Target, a BlaI/MecI/CopY family transcriptional regulator from Gammaproteobacteria: MSQGRRKGVLAGLTQREQQVLDILYQHGESTSTEVQQLLGNDLSNATVRTILRTLEAKGYVGHSGESSRYLYFPTKDRKLLAKKMFDKLVNTFFSGSTIDAVTTFIDQDSDRIEQAEMERLVSLIEQSKQRSKE

Starting antibody Fv: VH: EVQLLESGGGLVQPGGSLRLSCAASGFTISKYVMSWVRQAPGKGLEWVSAISGIDGSTYYADSVKGRFTISRDNSKNTLYLQMNSLRAEDTAVYYCVKNPGPYGPKSSVRGDSWGRGTTVTVSS VL: QSVLTQPPSVSEAPGQRVTIACSGSSSNIGGYLVSWYQQLPGKAPTLLIYYDDERPSGVSDRFSGSKSGTSASLAISGLQSEDEADYYCAAYDSILSAAVFGGGTKVTVL

The two are predicted to dock like this:
Amino acid sequence: MSQGRRKGVLAGLTQREQQVLDILYQHGESTSTEVQQLLGNDLSNATVRTILRTLEAKGYVGHSGESSRYLYFPTKDRKLLAKKMFDKLVNTFFSGSTIDAVTTFIDQDSDRIEQAEMERLVSLIEQSKQRSKE
Amino acid sequence: EVQLLESGGGLVQPGGSLRLSCAASGFTISKYVMSWVRQAPGKGLEWVSAISGIDGSTYYADSVKGRFTISRDNSKNTLYLQMNSLRAEDTAVYYCVKNPGPYGPKSSVRGDSWGRGTTVTVSS
Amino acid sequence: QSVLTQPPSVSEAPGQRVTIACSGSSSNIGGYLVSWYQQLPGKAPTLLIYYDDERPSGVSDRFSGSKSGTSASLAISGLQSEDEADYYCAAYDSILSAAVFGGGTKVTVL
């Protein structure tokens, strides 16, 4: 039996593979033992190492050189991955209109956006307008 | 030879702002986790912030979150710390630190190159 | 209070061995690799030990690190006057999602 794709899981990753990748983005470079512990010790170290090798084969994870102290880290820009997921959501629910999606989010959730994040959004828009004049 | 040169410290009143700079040479800052660590007079070390090498993801200590912003300019090979809403407890020497790993706050534990620091004094 | 606890000072005669304890919890030392820093008077810190017990190139083998449970230790053998400094342990803390330092230990050579 297949489950439908869960929210927040990149295409081609299992839920456990996505969880391990999220740990590496949140906490940074990690040994397999550190990943295991950050998952709450729910998985064996051997299972965690298999997930890390699978992520490596899929091009999401790399490791540093010493074999006794393998440190795994994400190799893809988190923002580019998030953009792929956002684009899919926009196509599904907003007919491909990124502006409609962003406007809907801001209109519906404005109370939940902190003032500092709103000021950051305004600044980014202004910077983007300045670059497009060139 | 790796070198880190901090600047932008000074005397500022509570509620004020400063921007620290750290000019790096001998390595490419976008390949490594860069961090700021501070030391209040007569006190120990306190980690402040880090920025990842791969995608520029940022991390902050709870004590500075919302007030400080770490950033970098890769074309100038320079790290920054924008400090707003400064408080007396922000008084410290601020060190720019190169870390050997490419991603996340855990690399900050292994700072292998430190600048000489720049002094920030927040006083009436 | 520092997240990691160190004695404020230790002293020994030249040539002797001194140890510095660093006590933490399962969210830091118990789960993650420990580093040690040396800070000479008036200078920036320098990395002395990383990965619990490894030395960067150029660090004397008189310095050694170890870890047991939630406690780490730095040992300095053959104590010399140039070892007078402050020493800091450091680790990642998964609850804070941050690097944390001990309060520092001043080593005095008698």

The site centred on target residues Tyr25 to Glu34, which run from one helix through a loop into another, and extended to the stretch from Arg69 to Arg78. CDR-H3 lay against the loop, CDR-H2 reached target Asp77 and Arg78, and the light chain met target His27, Glu34, Leu38 and Arg69. Residues are numbered sequentially along each chain, not by an antibody scheme. All structures and binding effects here were computed, and none was measured at the bench. The baseline was the best design at any given point, beginning with the starting Fv.

The mutant with light-chain Tyr51Gln, Glu54Asp and Tyr92Gln was predicted to be impaired in binding. In the baseline, Tyr51 lay against target Arg69 and Leu71, Glu54 formed a salt bridge with Arg69, and Tyr92 packed against and hydrogen-bonded to target His27. The mutant could not be placed reliably. Losing aromatic surface or shortening the acid could each have mattered.

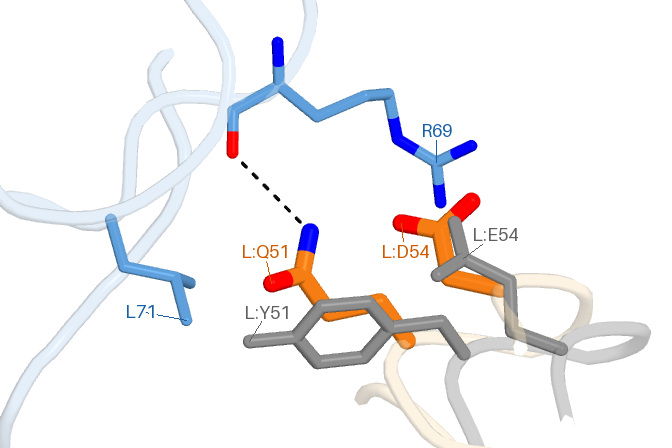
Light-chain Tyr51Gln and Glu54Asp near target Arg69 and Leu71, with old side chains gray, new ones orange and target residues blue. Each close-up shows one of several predicted models, with close polar atoms joined by dashes; only those that persist from model to model count as bonds in the text.

Following heavy-chain Lys106Leu, the target was expected to be bound worse than by the baseline. This CDR-H3 lysine had hydrogen-bonded to target Ser30 and the Glu29 backbone, and paired with target Glu34. No dependable pose emerged with leucine, whose hydrocarbon side chain could make none of those polar interactions.

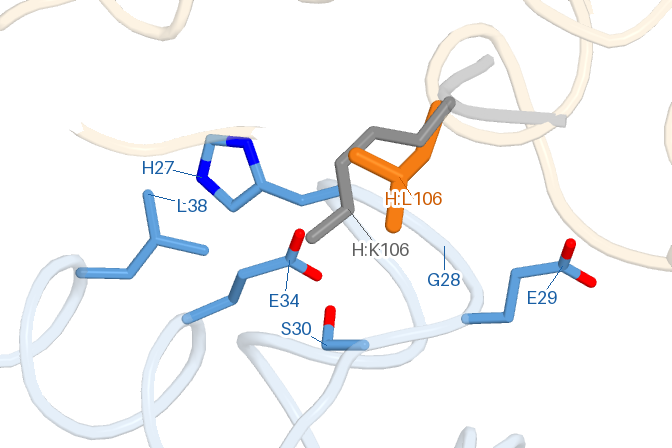
Heavy-chain Lys106Leu overlaid on the baseline pose, with target His27, Glu29, Ser30 and Glu34.

Carrying heavy-chain Lys106Gln and light-chain Gly31Ile, the binder was about unchanged in predicted binding. Gln106 gave up the salt bridge but hydrogen-bonded to target Ser30 and the backbone of His27 and Glu29. In CDR-L1, Ile31 packed against target Glu34, which glycine had only grazed. A neutral hydrogen-bond donor seemed acceptable at 106, although the isoleucine may have offset a loss. Neither substitution was kept at this point.

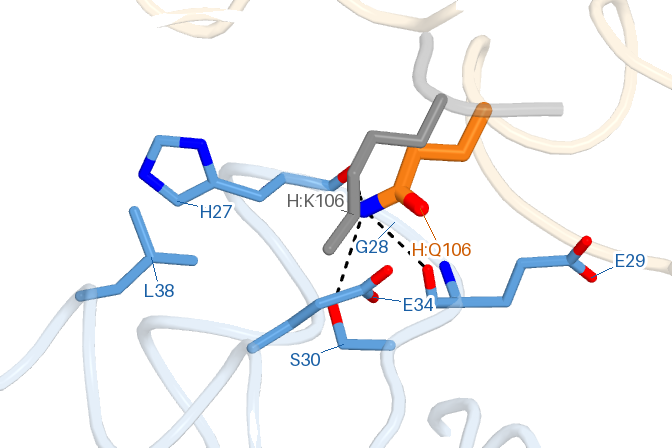
Heavy-chain Lys106Gln beside target His27, Glu29, Ser30 and Glu34.

Binding-wise, the heavy-chain Asp55Thr and Pro105Ala mutant was modelled as impaired. Asp55 in CDR-H2 had sat close to the like charge of target Asp77, but had also hydrogen-bonded to the target Arg78 backbone. Pro105 had rested on target His27. With no trustworthy pose, I could only infer that any relief of repulsion was outweighed by a lost hydrogen bond, lost packing or a looser CDR-H3.

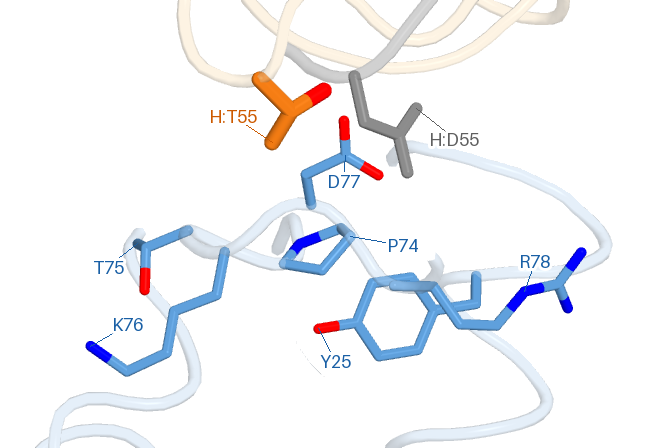
Heavy-chain Asp55Thr near target Thr75, Asp77 and Arg78.

After heavy-chain Lys106Phe, the target was predicted to be held less well than by the baseline. The lysine's bonds to target Glu29, Ser30 and Glu34 gave way to an uncertain pose. Taken with leucine, this suggested that nonpolar bulk could not stand in for a donor among these oxygen atoms.

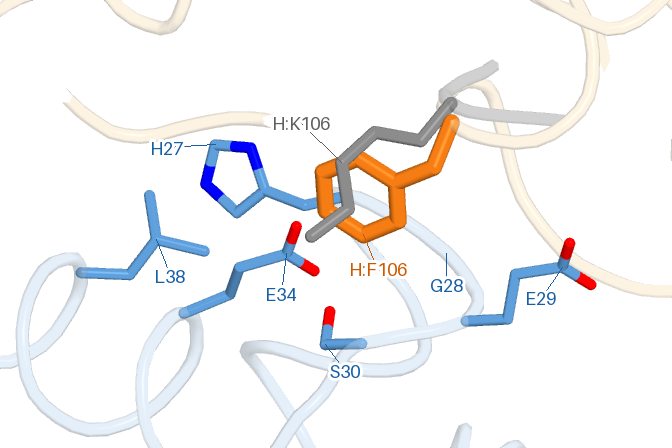
Heavy-chain Lys106Phe overlaid on the baseline pose, with target His27, Glu29, Ser30 and Glu34.

With heavy-chain Pro102Asn, Tyr103Val and Pro105Gln, computed binding fell below the baseline. The prolines had packed against target Phe73 and His27, respectively. Between them, Tyr103 had lain against target Tyr25 and Pro74, hydrogen-bonded to Arg78 and paired backbone to backbone with Glu29. The mutant found no convincing placement, and with so much of CDR-H3 altered, no single substitution could be blamed.

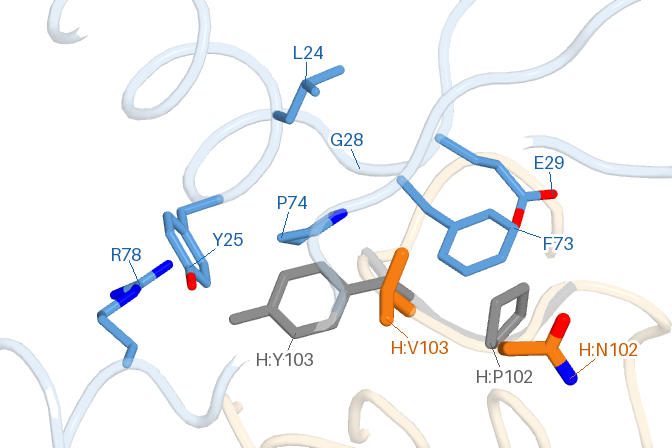
Heavy-chain Tyr103Val and Pro102Asn overlaid on the baseline pose, with target Tyr25, Glu29, Phe73 and Pro74.

The mutant combining heavy-chain Pro102Lys and Lys106Gln with light-chain Gly31Ile was improved in predicted binding. Lys102 still packed against target Phe73 and added a hydrogen bond from its backbone to target Glu29, plausibly using the amide hydrogen that proline lacks. Gln106 bonded to target Glu34 and the Glu29 backbone, while Ile31 covered target Glu34 and Gln37. Elsewhere, heavy-chain Tyr103 lost target Arg78, light-chain Tyr32 lost Leu38, and light-chain Asp53 lost its salt bridge with Arg69. Since the other two substitutions had been neutral together, Pro102Lys appeared to make the difference in this background. All three entered the baseline.

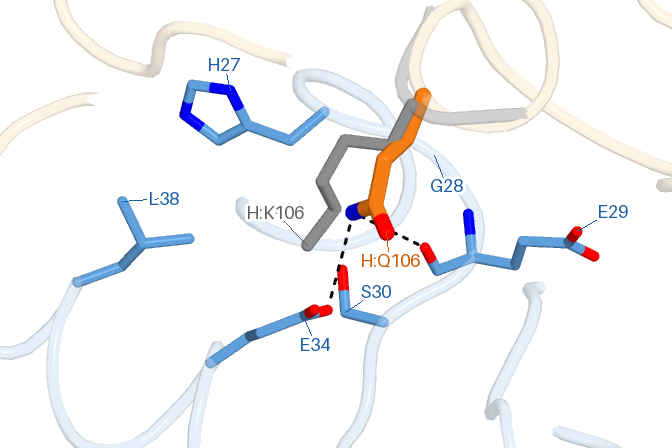
Heavy-chain Lys106Gln with target Glu29, Ser30 and Glu34.

Following heavy-chain Tyr103Val and light-chain Gly30Asn, the target was expected to be bound far worse than by the new baseline. Tyr103 had packed against target Tyr25 and Pro74, whereas Gly30 had merely brushed target Gln37. No reliable complex was obtained. The missing ring was the likelier cause, though this pair could not establish that.

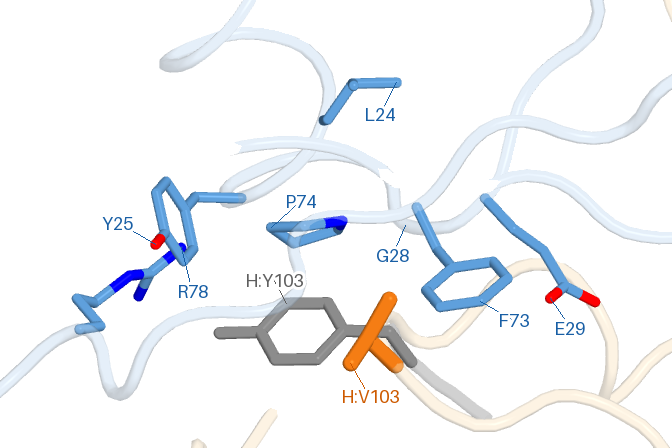
Heavy-chain Tyr103Val overlaid on the baseline pose, with target Tyr25, Glu29 and Pro74.

Carrying heavy-chain Tyr103Ile alone, the binder was severely impaired in modelled binding. The tyrosine's packing and its backbone bond to target Glu29 were replaced by an unresolved pose. Hydrophobicity was apparently not enough, and a short, branched side chain probably could not span target Tyr25 and Pro74 as the flat ring had.

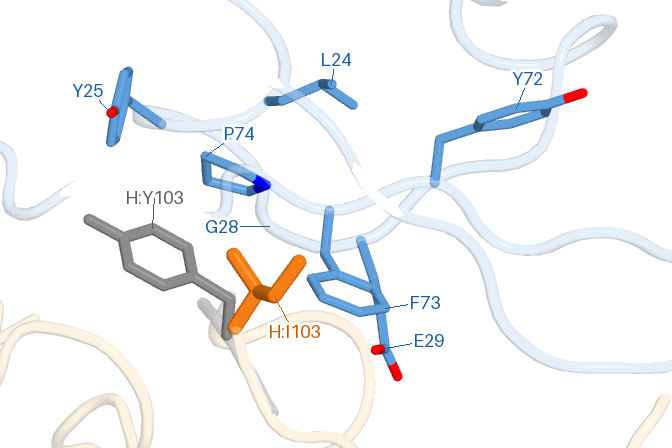
Heavy-chain Tyr103Ile overlaid on the baseline pose, with target Tyr25, Glu29, Phe73 and Pro74.

Binding-wise, the light-chain Tyr32Phe mutant was predicted to be greatly improved. This CDR-L1 ring had been touching target Glu34, and without its hydroxyl it also packed against target Leu38. Heavy-chain Gln106 gained a backbone-to-backbone bond with target His27, while heavy-chain Arg110 lost its salt bridge with target Glu29. The hydroxyl had made no hydrogen bond to the target, so removing it may have let the ring settle against the leucine at little cost. Phe32 was carried forward.

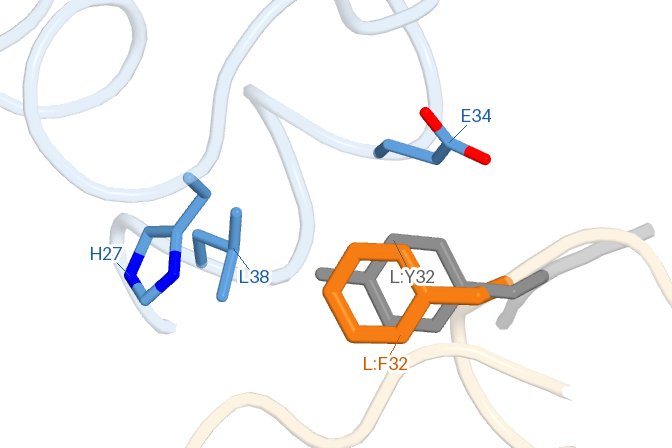
Light-chain Tyr32Phe beside target His27, Glu34 and Leu38.

After heavy-chain Gln106Asp, computed binding to the target was far weaker than with the baseline. Aspartate retained bonds to the backbone of target His27 and Glu29, but the hydrogen bond to target Glu34 became a close approach of two negative charges. That repulsion probably outweighed new packing against target His27 and Gly28, so polarity alone did not suffice here.

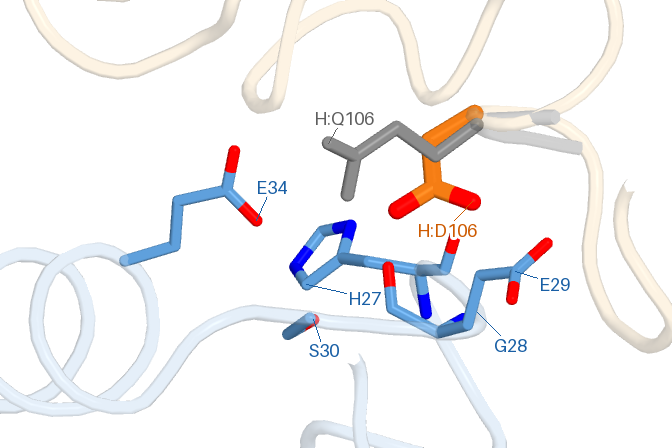
Heavy-chain Gln106Asp among target His27, Gly28, Glu29 and Glu34.

With heavy-chain Tyr59His and Lys102Ile, the binder was predicted to be impaired relative to the baseline. Tyr59 in CDR-H2 had hydrogen-bonded to target Arg78 and the Tyr25 backbone, while the shorter histidine only skimmed target Tyr25 and Gln26. Ile102 preserved both the Phe73 packing and the backbone bond to Glu29 on the target, but heavy-chain Gln106 lost its bonds to target His27 and Glu34. The contacts pointed more toward position 59, without isolating it.

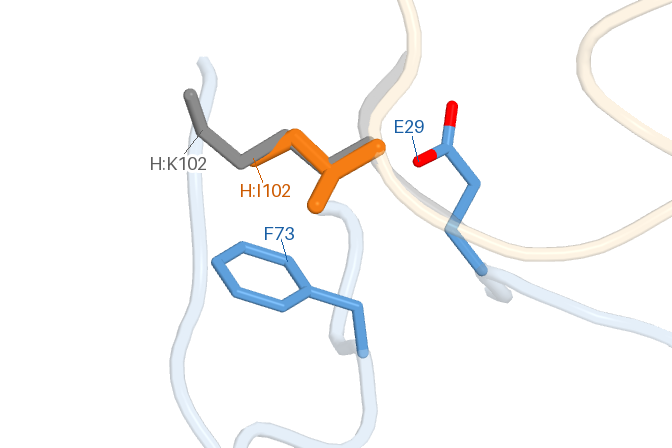
Heavy-chain Lys102Ile next to target Glu29 and Phe73.

The mutant with heavy-chain Gly101Leu and light-chain Tyr92Thr and Ser94His was badly impaired in modelled binding. Leu101 packed against target Glu29 and Leu71, and His94 against target His27 and Leu38, where the smaller residues had made only glancing contact. Neighbouring residues gained contacts too. In CDR-L3, however, Thr92 had no lasting hold on the target, where tyrosine had packed against and bonded to His27. That loss, or strain from the added bulk, may have outweighed the gains.

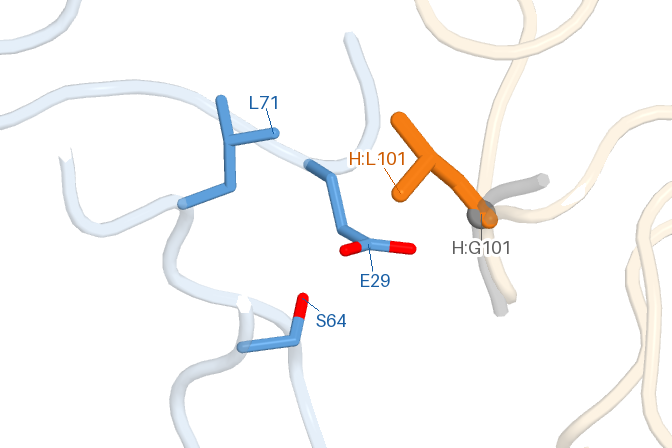
Heavy-chain Gly101Leu with target Glu29, Ser64 and Leu71.

Following heavy-chain Ile54Thr and light-chain Leu33Arg, the target was expected to be bound better than by the baseline. Ile54 had packed against target Phe73 and Thr75, and threonine made no consistent contact. Leu33 had scarcely reached target Glu34, and arginine sat near the like charge of target Arg69. Heavy-chain Gln106 gained a bond to target Ser30 but lost those to His27 and Glu34. These contacts did not explain the gain. Both substitutions joined the baseline.

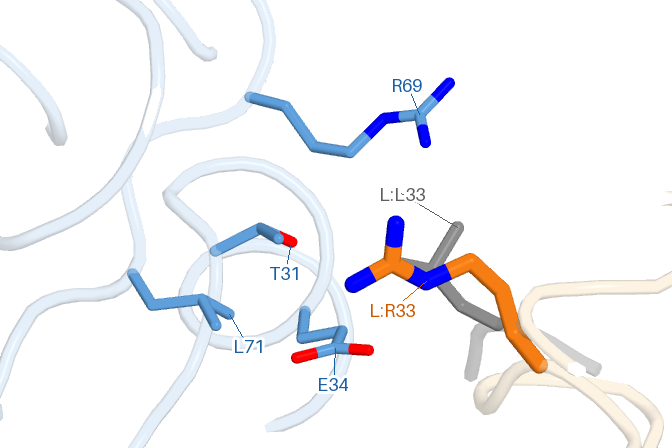
Light-chain Leu33Arg near target Thr31, Glu34, Arg69 and Leu71.

Carrying heavy-chain Tyr103Val alone, the binder fell far below the baseline in predicted binding. Valine kept the backbone pairing with target Glu29 and packed against target Phe73 and Pro74, but no longer reached target Tyr25. In line with the isoleucine mutant, this suggested that the tyrosine's reach mattered beyond its backbone bond.

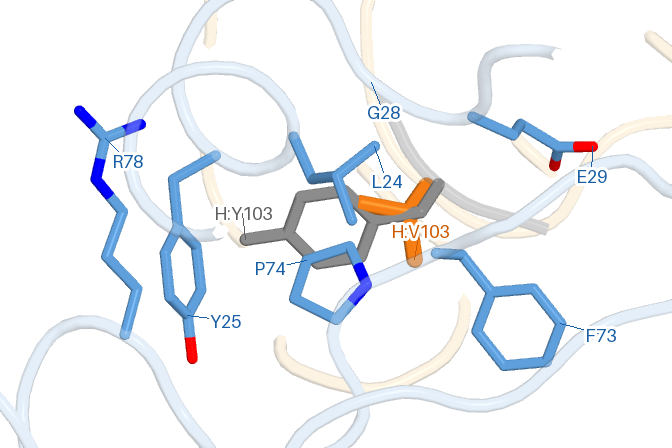
Heavy-chain Tyr103Val with target Tyr25, Glu29, Phe73 and Pro74.

The best design overall carried heavy-chain Ile54Thr, Pro102Lys and Lys106Gln with light-chain Gly31Ile, Tyr32Phe and Leu33Arg. It was predicted to bind far better than the starting Fv, with moderate confidence in the modelled interface.

Final sequences: VH: EVQLLESGGGLVQPGGSLRLSCAASGFTISKYVMSWVRQAPGKGLEWVSAISGTDGSTYYADSVKGRFTISRDNSKNTLYLQMNSLRAEDTAVYYCVKNPGKYGPQSSVRGDSWGRGTTVTVSS VL: QSVLTQPPSVSEAPGQRVTIACSGSSSNIGIFRVSWYQQLPGKAPTLLIYYDDERPSGVSDRFSGSKSGTSASLAISGLQSEDEADYYCAAYDSILSAAVFGGGTKVTVL

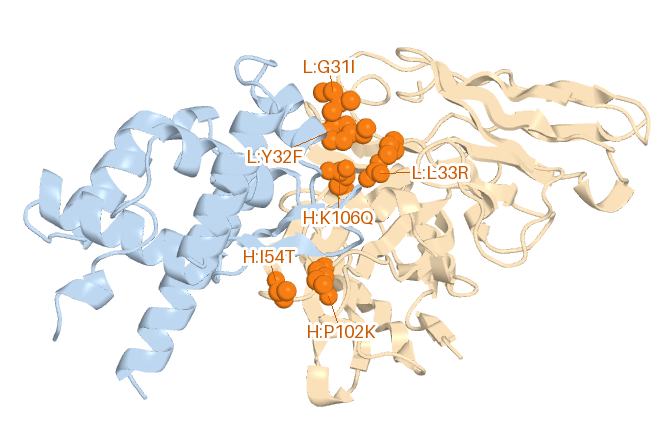
The whole final complex, with the target pale blue, the binder pale orange and side chains that differ from the start as orange spheres.

The predictions favored a CDR-H3 fastened to the target loop around Glu29. That meant tyrosine at heavy-chain 103 against target Tyr25 and Pro74, a residue at 102 able to bond through its backbone while covering target Phe73, and a donor such as glutamine or lysine at 106 facing target Ser30 and Glu34. On the light chain, they favored phenylalanine at 32 against target Glu34 and Leu38. Light-chain Ile31 and Arg33 and heavy-chain Thr54 were carried along without separate tests.

The predictions also leaned toward keeping heavy-chain Asp55 and Tyr59 by target Arg78, heavy-chain Pro105 and light-chain Tyr92 on target His27, and light-chain Glu54 paired with target Arg69, although these were changed only in combinations. They most clearly disfavored short, branched side chains at heavy-chain 103, and nonpolar or acidic ones at heavy-chain 106.